# Fitting a helical minibinder to a DUF3307 domain-containing protein

This site on a DUF3307 domain-containing protein from Prochlorococcus posed a problem of mixed chemistry. Its helices displayed leucines, valines and phenylalanines, interrupted by acidic side chains and glutamines. Covering such a surface removes water from oily and polar groups alike, and a binder has to accommodate both. The starting design was a minibinder of 63 residues that laid two helices across it.

Target sequence: MYFLEKLVPLVLGHFVADFAIQTDTVAINKCPNNNSKININWSWWMTGHVSLHGLIVFFVTGNSYLAFAEAIIHFYIDYLKCMGKFNLLIDQTLHIICKMIWVLFIIST

Starting binder: QRRMVRAFMDYLRGALRALDARERRVRAAGGPDAEAELRLVRDRMELASLQLPFSAIMYEALQ

The predicted pose of the binder on its target:
Amino acid sequence: MYFLEKLVPLVLGHFVADFAIQTDTVAINKCPNNNSKININWSWWMTGHVSLHGLIVFFVTGNSYLAFAEAIIHFYIDYLKCMGKFNLLIDQTLHIICKMIWVLFIIST
Amino acid sequence: QRRMVRAFMDYLRGALRALDARERRVRAAGGPDAEAELRLVRDRMELASLQLPFSAIMYEALQ
């Protein structure tokens, strides 16, 4: 029962951040292989995007280690998707699995 | 939480309708950037289409 109480805000926050907050500009420019008309390096766009995801994990869990872990893992998953290694289904499934892992961690401690 | 999930589902449904309209406008207008814009629109539609059923599952799992 408490599993859903923590999982739902993590997954919903992830969905809001990936869809509602992530503009076309962010989605294009965070990928190093895209032809961008904006001259700010892709890493600035990516860092901002993954930092938002880390912040959401911190707000839900209160755990700064999980927030940092989320930012790092979100970076790698999104980077691999940018490079064509993951399709959207695999990308989103991995993100949801991460949220499940975070919830299992906070329940077990 | 259930009401927040429902509100997000309603938002996604509205966003999908808006994206469908945007796709039609881009196809009709054409131009040099149309293919790139259509890819962006379809990518966003695909993401929303994945998020909606997951959100529905969460909605039904909550009391």

All structures and binding effects described here were computed, not measured. Each variant was made from the best design so far, the baseline, and compared with it.

## Q1->K

Scoring Q1->K suggested much poorer binding to the target, and the starting design stayed. The binder's N-terminal glutamine had rested against target E5 and V8 and hydrogen-bonded to the E5 backbone. Lysine kept both neighbours and reached target P9, but lost the bond. Placing a charge beside nonpolar V8 and P9 may have been costly, although the contacts did not explain so large a drop.

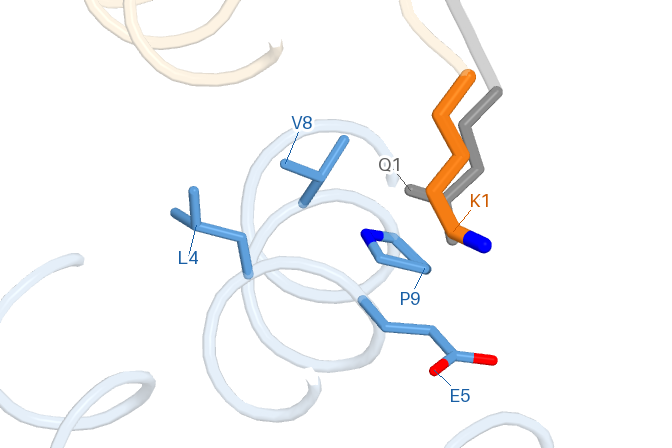
Binder Q1->K near target L4, E5, V8 and P9, with the old side chain gray, the new one orange and target residues blue. Throughout, dashed lines are the polar contacts of just the one model drawn; a bond that most other predictions lack is treated as absent in the text.

## L47->I

L47->I was worth a look because it impaired predicted binding, and it was not kept. Leucine, in the binder's second helix, had touched target F19, L88 and Q92. Isoleucine no longer reached Q92, which met binder L50 instead. Since the two isomers are similarly hydrophobic, branching nearer the backbone probably made for a poorer fit.

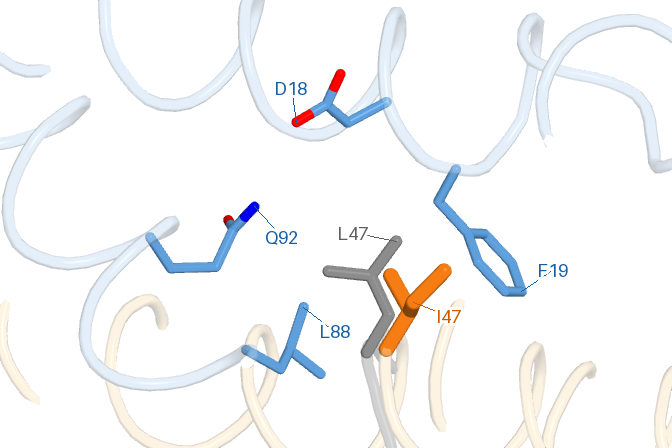
Binder L47->I among target D18, F19, L88 and Q92.

## Q1->M, L47->D and P53->Q

The variant with Q1->M, L47->D and P53->Q was predicted to bind about as well as the baseline, which remained in place. Methionine lay against target E5 and V8 without the backbone bond, aspartate retained target F19 and L88 but not Q92, and position 53 made no lasting contact either way. Elsewhere along the second helix, some contacts formed and others lapsed, so opposing effects may have cancelled.

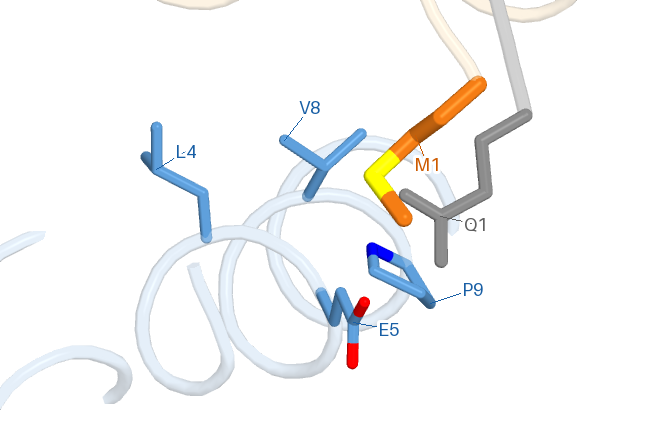
Binder Q1->M beside target L4, E5, V8 and P9.

## R44->E

Modelling R44->E suggested poorer binding, so arginine stayed. From the second helix, it had hydrogen-bonded to the backbone of target F19 and Q22, leaned on F19 and formed a salt bridge with target D24. Glutamate preserved only the F19 packing and brought a negative charge close to D24. Lost bonds and added repulsion were the likely causes.

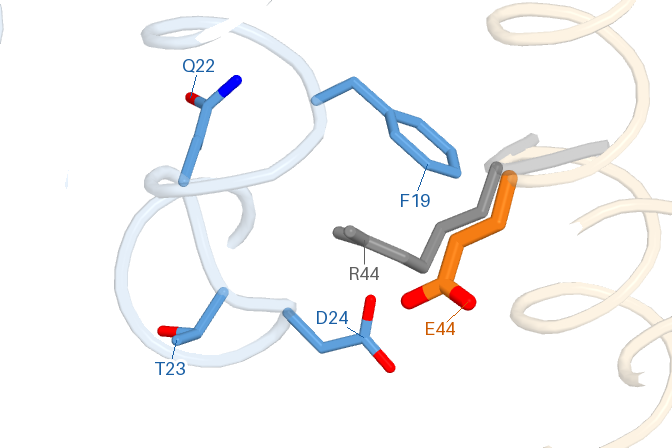
Binder R44->E with target F19, Q22, T23 and D24.

## Q51->L

Q51->L deserved attention because it improved predicted binding, and it became the baseline. This second-helix glutamine had packed against target F15 and bonded to its backbone. Leucine gave up the bond but touched both F15 and target Q92. Binder L50 also reached Q92, while binder R44 stopped packing against target F19. Extra nonpolar surface beside the F15 ring plausibly outweighed the losses.

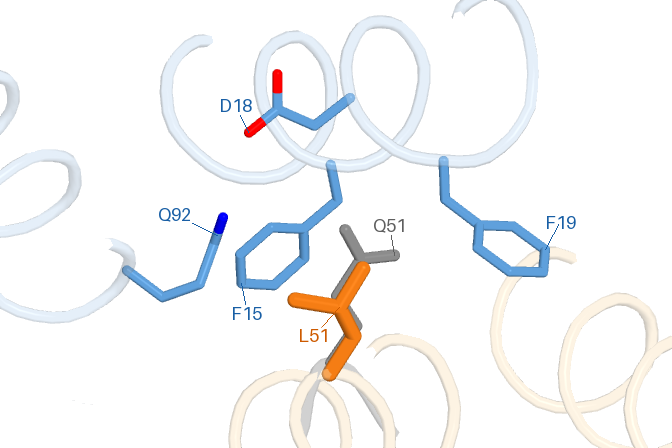
Binder Q51->L among target F15, D18, F19 and Q92.

## Q1->M

The Q1->M variant was modelled as roughly the equal of the baseline and was not carried forward. At the binder's N-terminus, methionine left target E5 altogether and lay on V8 and P9. The E5 backbone bond thus seemed replaceable, which suggested that lysine's earlier penalty owed more to its charge than to the missing bond.

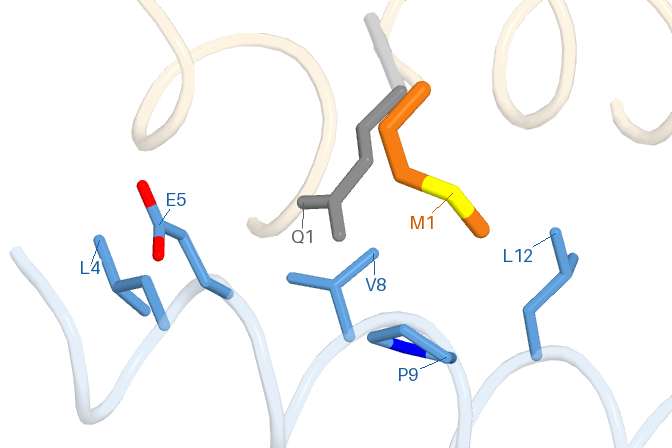
Binder Q1->M near target L4, E5, V8, P9 and L12.

## F8->L

Scoring F8->L pointed to far weaker binding, and the mutation was dropped. Phenylalanine in the first helix had spanned target L12, F15 and V16, whereas leucine fell short of V16. Binder M58 also lost target F15, and new contacts from binder V5 and M58 to target L12 did not compensate. This hydrophobic patch apparently called for the reach and broad face of a ring.

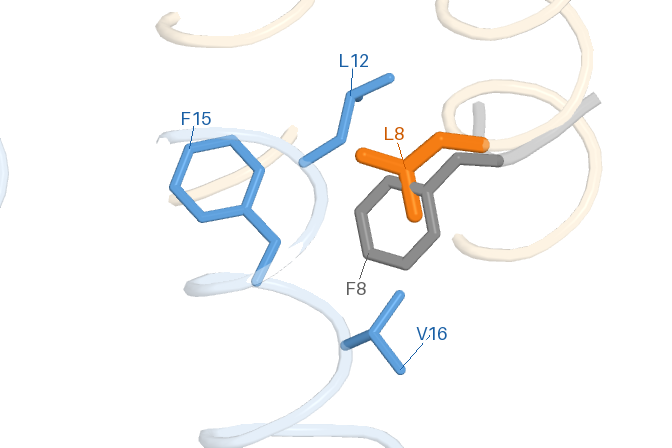
Binder F8->L against target L12, F15 and V16.

## F8->L and L47->H

Pairing F8->L with L47->H was informative because it sharply impaired predicted binding, leaving the baseline unchanged. Binder L8 again missed target V16. Histidine kept the old contacts with target F19, L88 and Q92, added D18 and hydrogen-bonded to Q92. Since F8->L alone had done similar harm, the result said little about histidine itself.

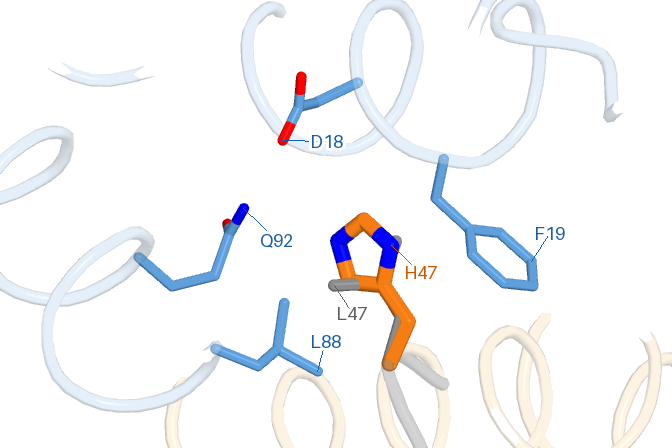
Binder L47->H among target D18, F19, L88 and Q92.

## M4->Q, L47->H and L51->Q

The variant combining M4->Q, L47->H and L51->Q was predicted to bind better than the baseline and replaced it. Position 4, in the first helix, only grazed target L12 before and after. Histidine added target D18 and exchanged packing against Q92 for a hydrogen bond, while the restored binder Q51 recovered its bond to the target F15 backbone.

Histidine offers a flat ring with polar nitrogens, which may suit a spot where hydrophobic and polar residues meet. Still, no mutation could be credited separately, and the gain came even as the earlier Q51->L was reversed.

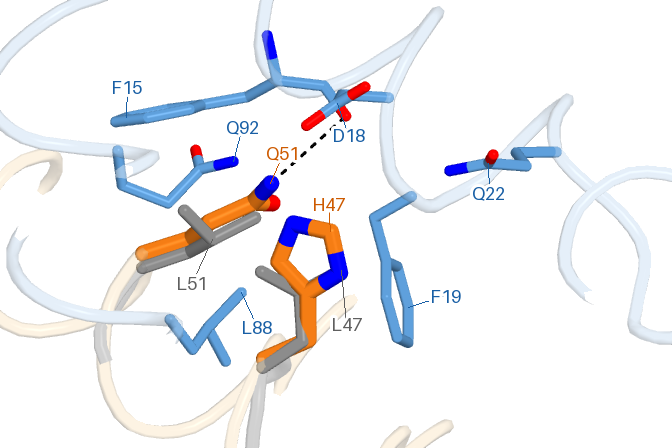
Binder L47->H and L51->Q with target F15, D18, F19, Q22, L88 and Q92.

## R22->K, A48->F and F54->W

Modelling R22->K, A48->F and F54->W suggested much poorer binding, and none was kept. Lysine in the first helix lost arginine's salt bridge to target D24. In the second helix, F48 touched target F19 as alanine had, and W54 kept target F15 and I96 while trading V11 for M100. Binder A15 and R44 lost their packing against F19, and binder L40 left target I28. Either the missing salt bridge or crowding by the larger rings could have been responsible.

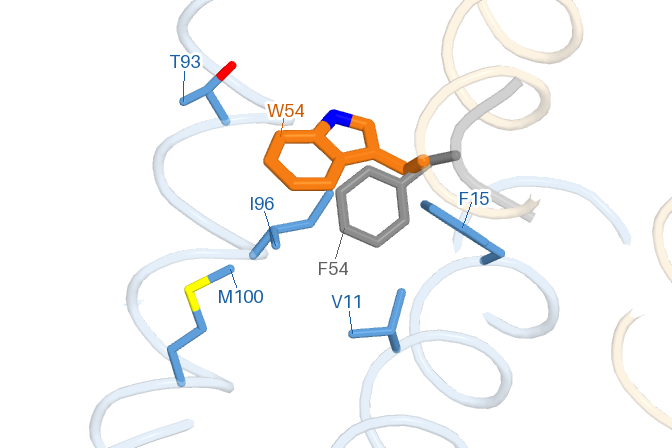
Binder F54->W near target V11, F15, T93, I96 and M100.

## E46->L

E46->L was worth noting because it hardly moved predicted binding, so glutamate stayed. Both side chains reached from the second helix to target L88, and no other contacts changed. Glutamate's methylene groups may already have supplied what packing this position could offer.

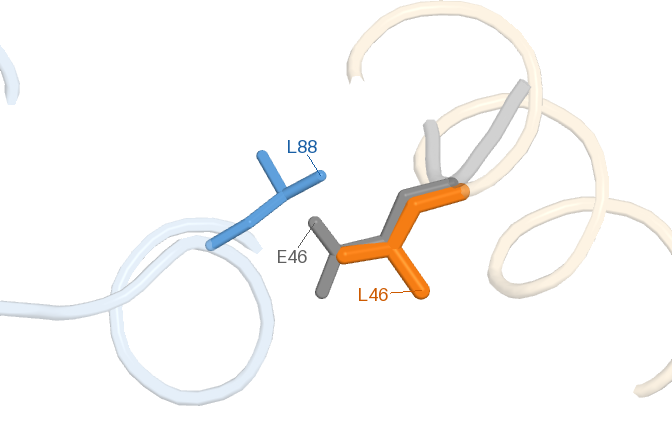
Binder E46->L beside target L88.

## H47->Y, Q51->Y and L62->V

With H47->Y, Q51->Y and L62->V, the variant was expected to bind about as well as the baseline, which was retained. Binder Y47 lost target D18 and the hydrogen bond to Q92, but Y51 bonded to Q92 and reached F19 while giving up the F15 backbone bond. Near the binder's C-terminus, valine held target V8 but lost L4. Passing the Q92 bond one helical turn along may have helped balance the losses.

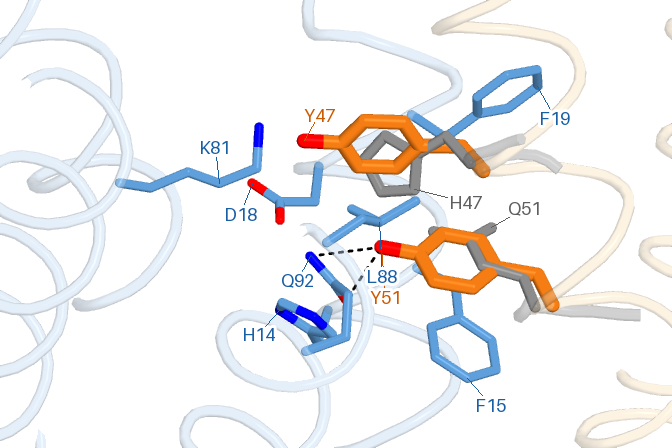
Binder H47->Y and Q51->Y with target H14, F15, D18, F19, K81, L88 and Q92.

## F8->Y and P53->R

Scoring F8->Y with P53->R suggested better binding, and both entered the baseline. Tyrosine preserved the ring's coverage of target L12, F15 and V16 and added a hydrogen bond to the F15 backbone. Binder V5 gained target L12, while binder H47 and L50 packed against target Q92, with H47 losing its bond there.

Position 53 still had no stable partner on the target. The tyrosine hydroxyl was the more visible explanation, but removing a proline could also have steadied the second helix, and the two were not tested apart.

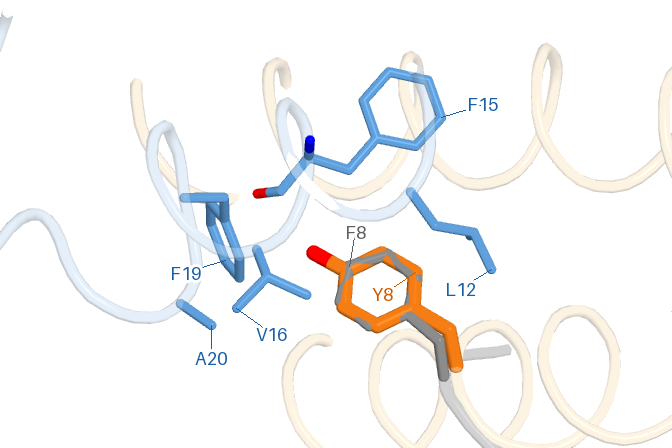
Binder F8->Y against target L12, F15, V16, F19 and A20.

## E46->W

E46->W merited a look because it left predicted binding essentially unchanged, and it was not adopted. The large indole found only target L88, just as glutamate and leucine had. This position appeared indifferent to both size and the loss of charge.

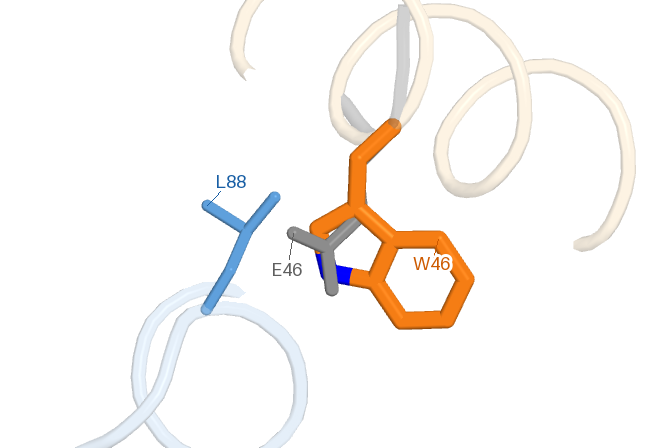
Binder E46->W beside target L88.

## Q4->M, Y8->F and H47->D

The variant carrying Q4->M, Y8->F and H47->D was predicted to bind far worse than the baseline and was set aside. Position 4 still only brushed target L12. Phenylalanine lost the bond to the target F15 backbone, aspartate lost target D18 and Q92, and binder E46 slipped off target L88. A carboxylate near D18 could be unfavourable, but aspartate had been tolerated in an earlier combination, so the cost may have lain more in giving up histidine and tyrosine.

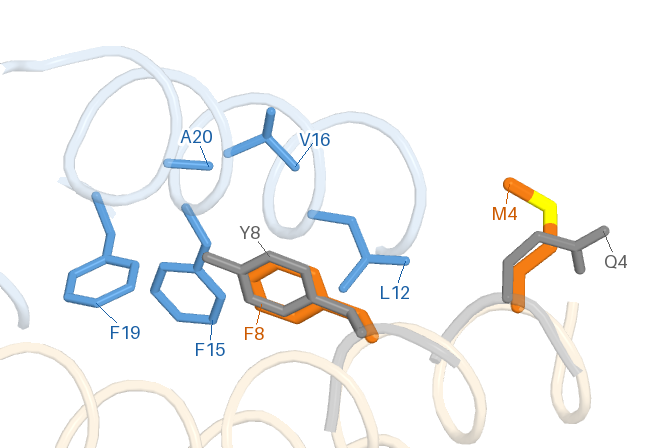
Binder Y8->F and Q4->M with target L12, F15, V16, F19 and A20.

## R22->K, R44->F and A61->Y

Modelling R22->K, R44->F and A61->Y suggested far poorer binding, and the baseline stood. Both arginines had formed salt bridges with target D24, R44 had also bonded to the target backbone, and A61, late in the second helix, had just skimmed target L4. The variant could not be placed reliably on the target, so its contacts were unknown. Removing both arginines from D24 was a plausible cause.

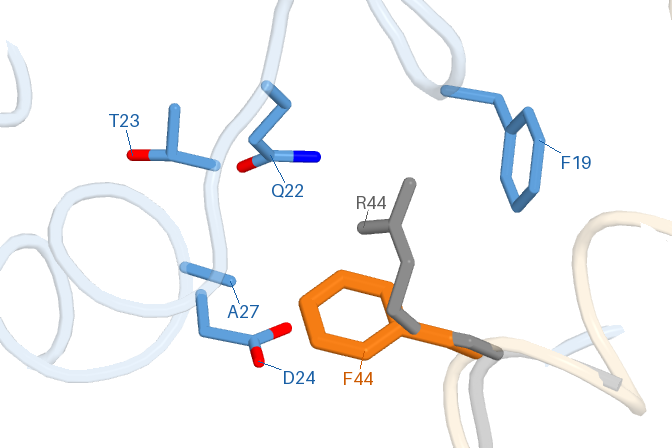
Binder R44->F, with the variant laid onto the earlier design's pose, near target F19, Q22, T23, D24 and A27.

## The resulting design

The best design came from the F8->Y and P53->R variant: QRRQVRAYMDYLRGALRALDARERRVRAAGGPDAEAELRLVRDRMEHASLQLRFSAIMYEALQ

It differed from the start by M4->Q, F8->Y, L47->H and P53->R, with position 51 back at glutamine. Its predicted binding was far better than the starting design's, and its interface was modelled with confidence.

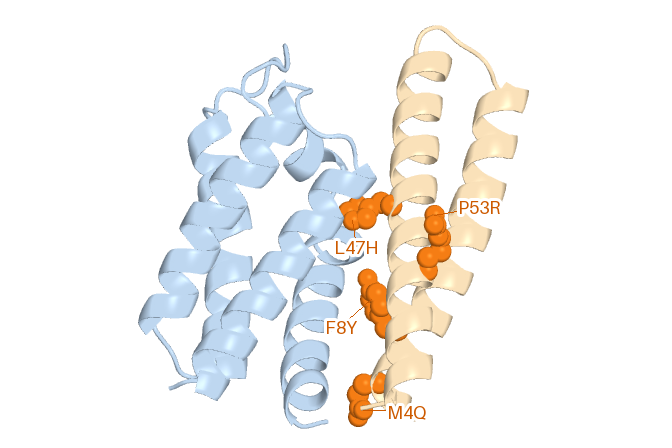
The final complex, with the target pale blue, the binder pale orange and side chains that differ from the start as orange spheres.

## What the predictions favoured

The predictions favoured an aromatic ring at binder position 8 across target L12, F15 and V16, with tyrosine in the best design also bonding to the backbone. Binder Y11, L12, A15 and A48 surrounded target F19, while L50, F54, M58 and L62 extended the hydrophobic face, though none of these was varied alone. Arginines at 22 and 44 complemented target D24, with the clearer evidence for R44.

Near target D18 and Q92, the favoured binder pair was H47 and Q51, both able to pack and hydrogen-bond, although leucine at 51 had helped alongside L47. Position 46 was permissive, and Q4 and R53 arrived only with other mutations. The predictions argued against lysine at 1, leucine at 8, isoleucine at 47 and glutamate at 44, and, less certainly, against combining lysine at 22 with bulkier rings at 48 and 54.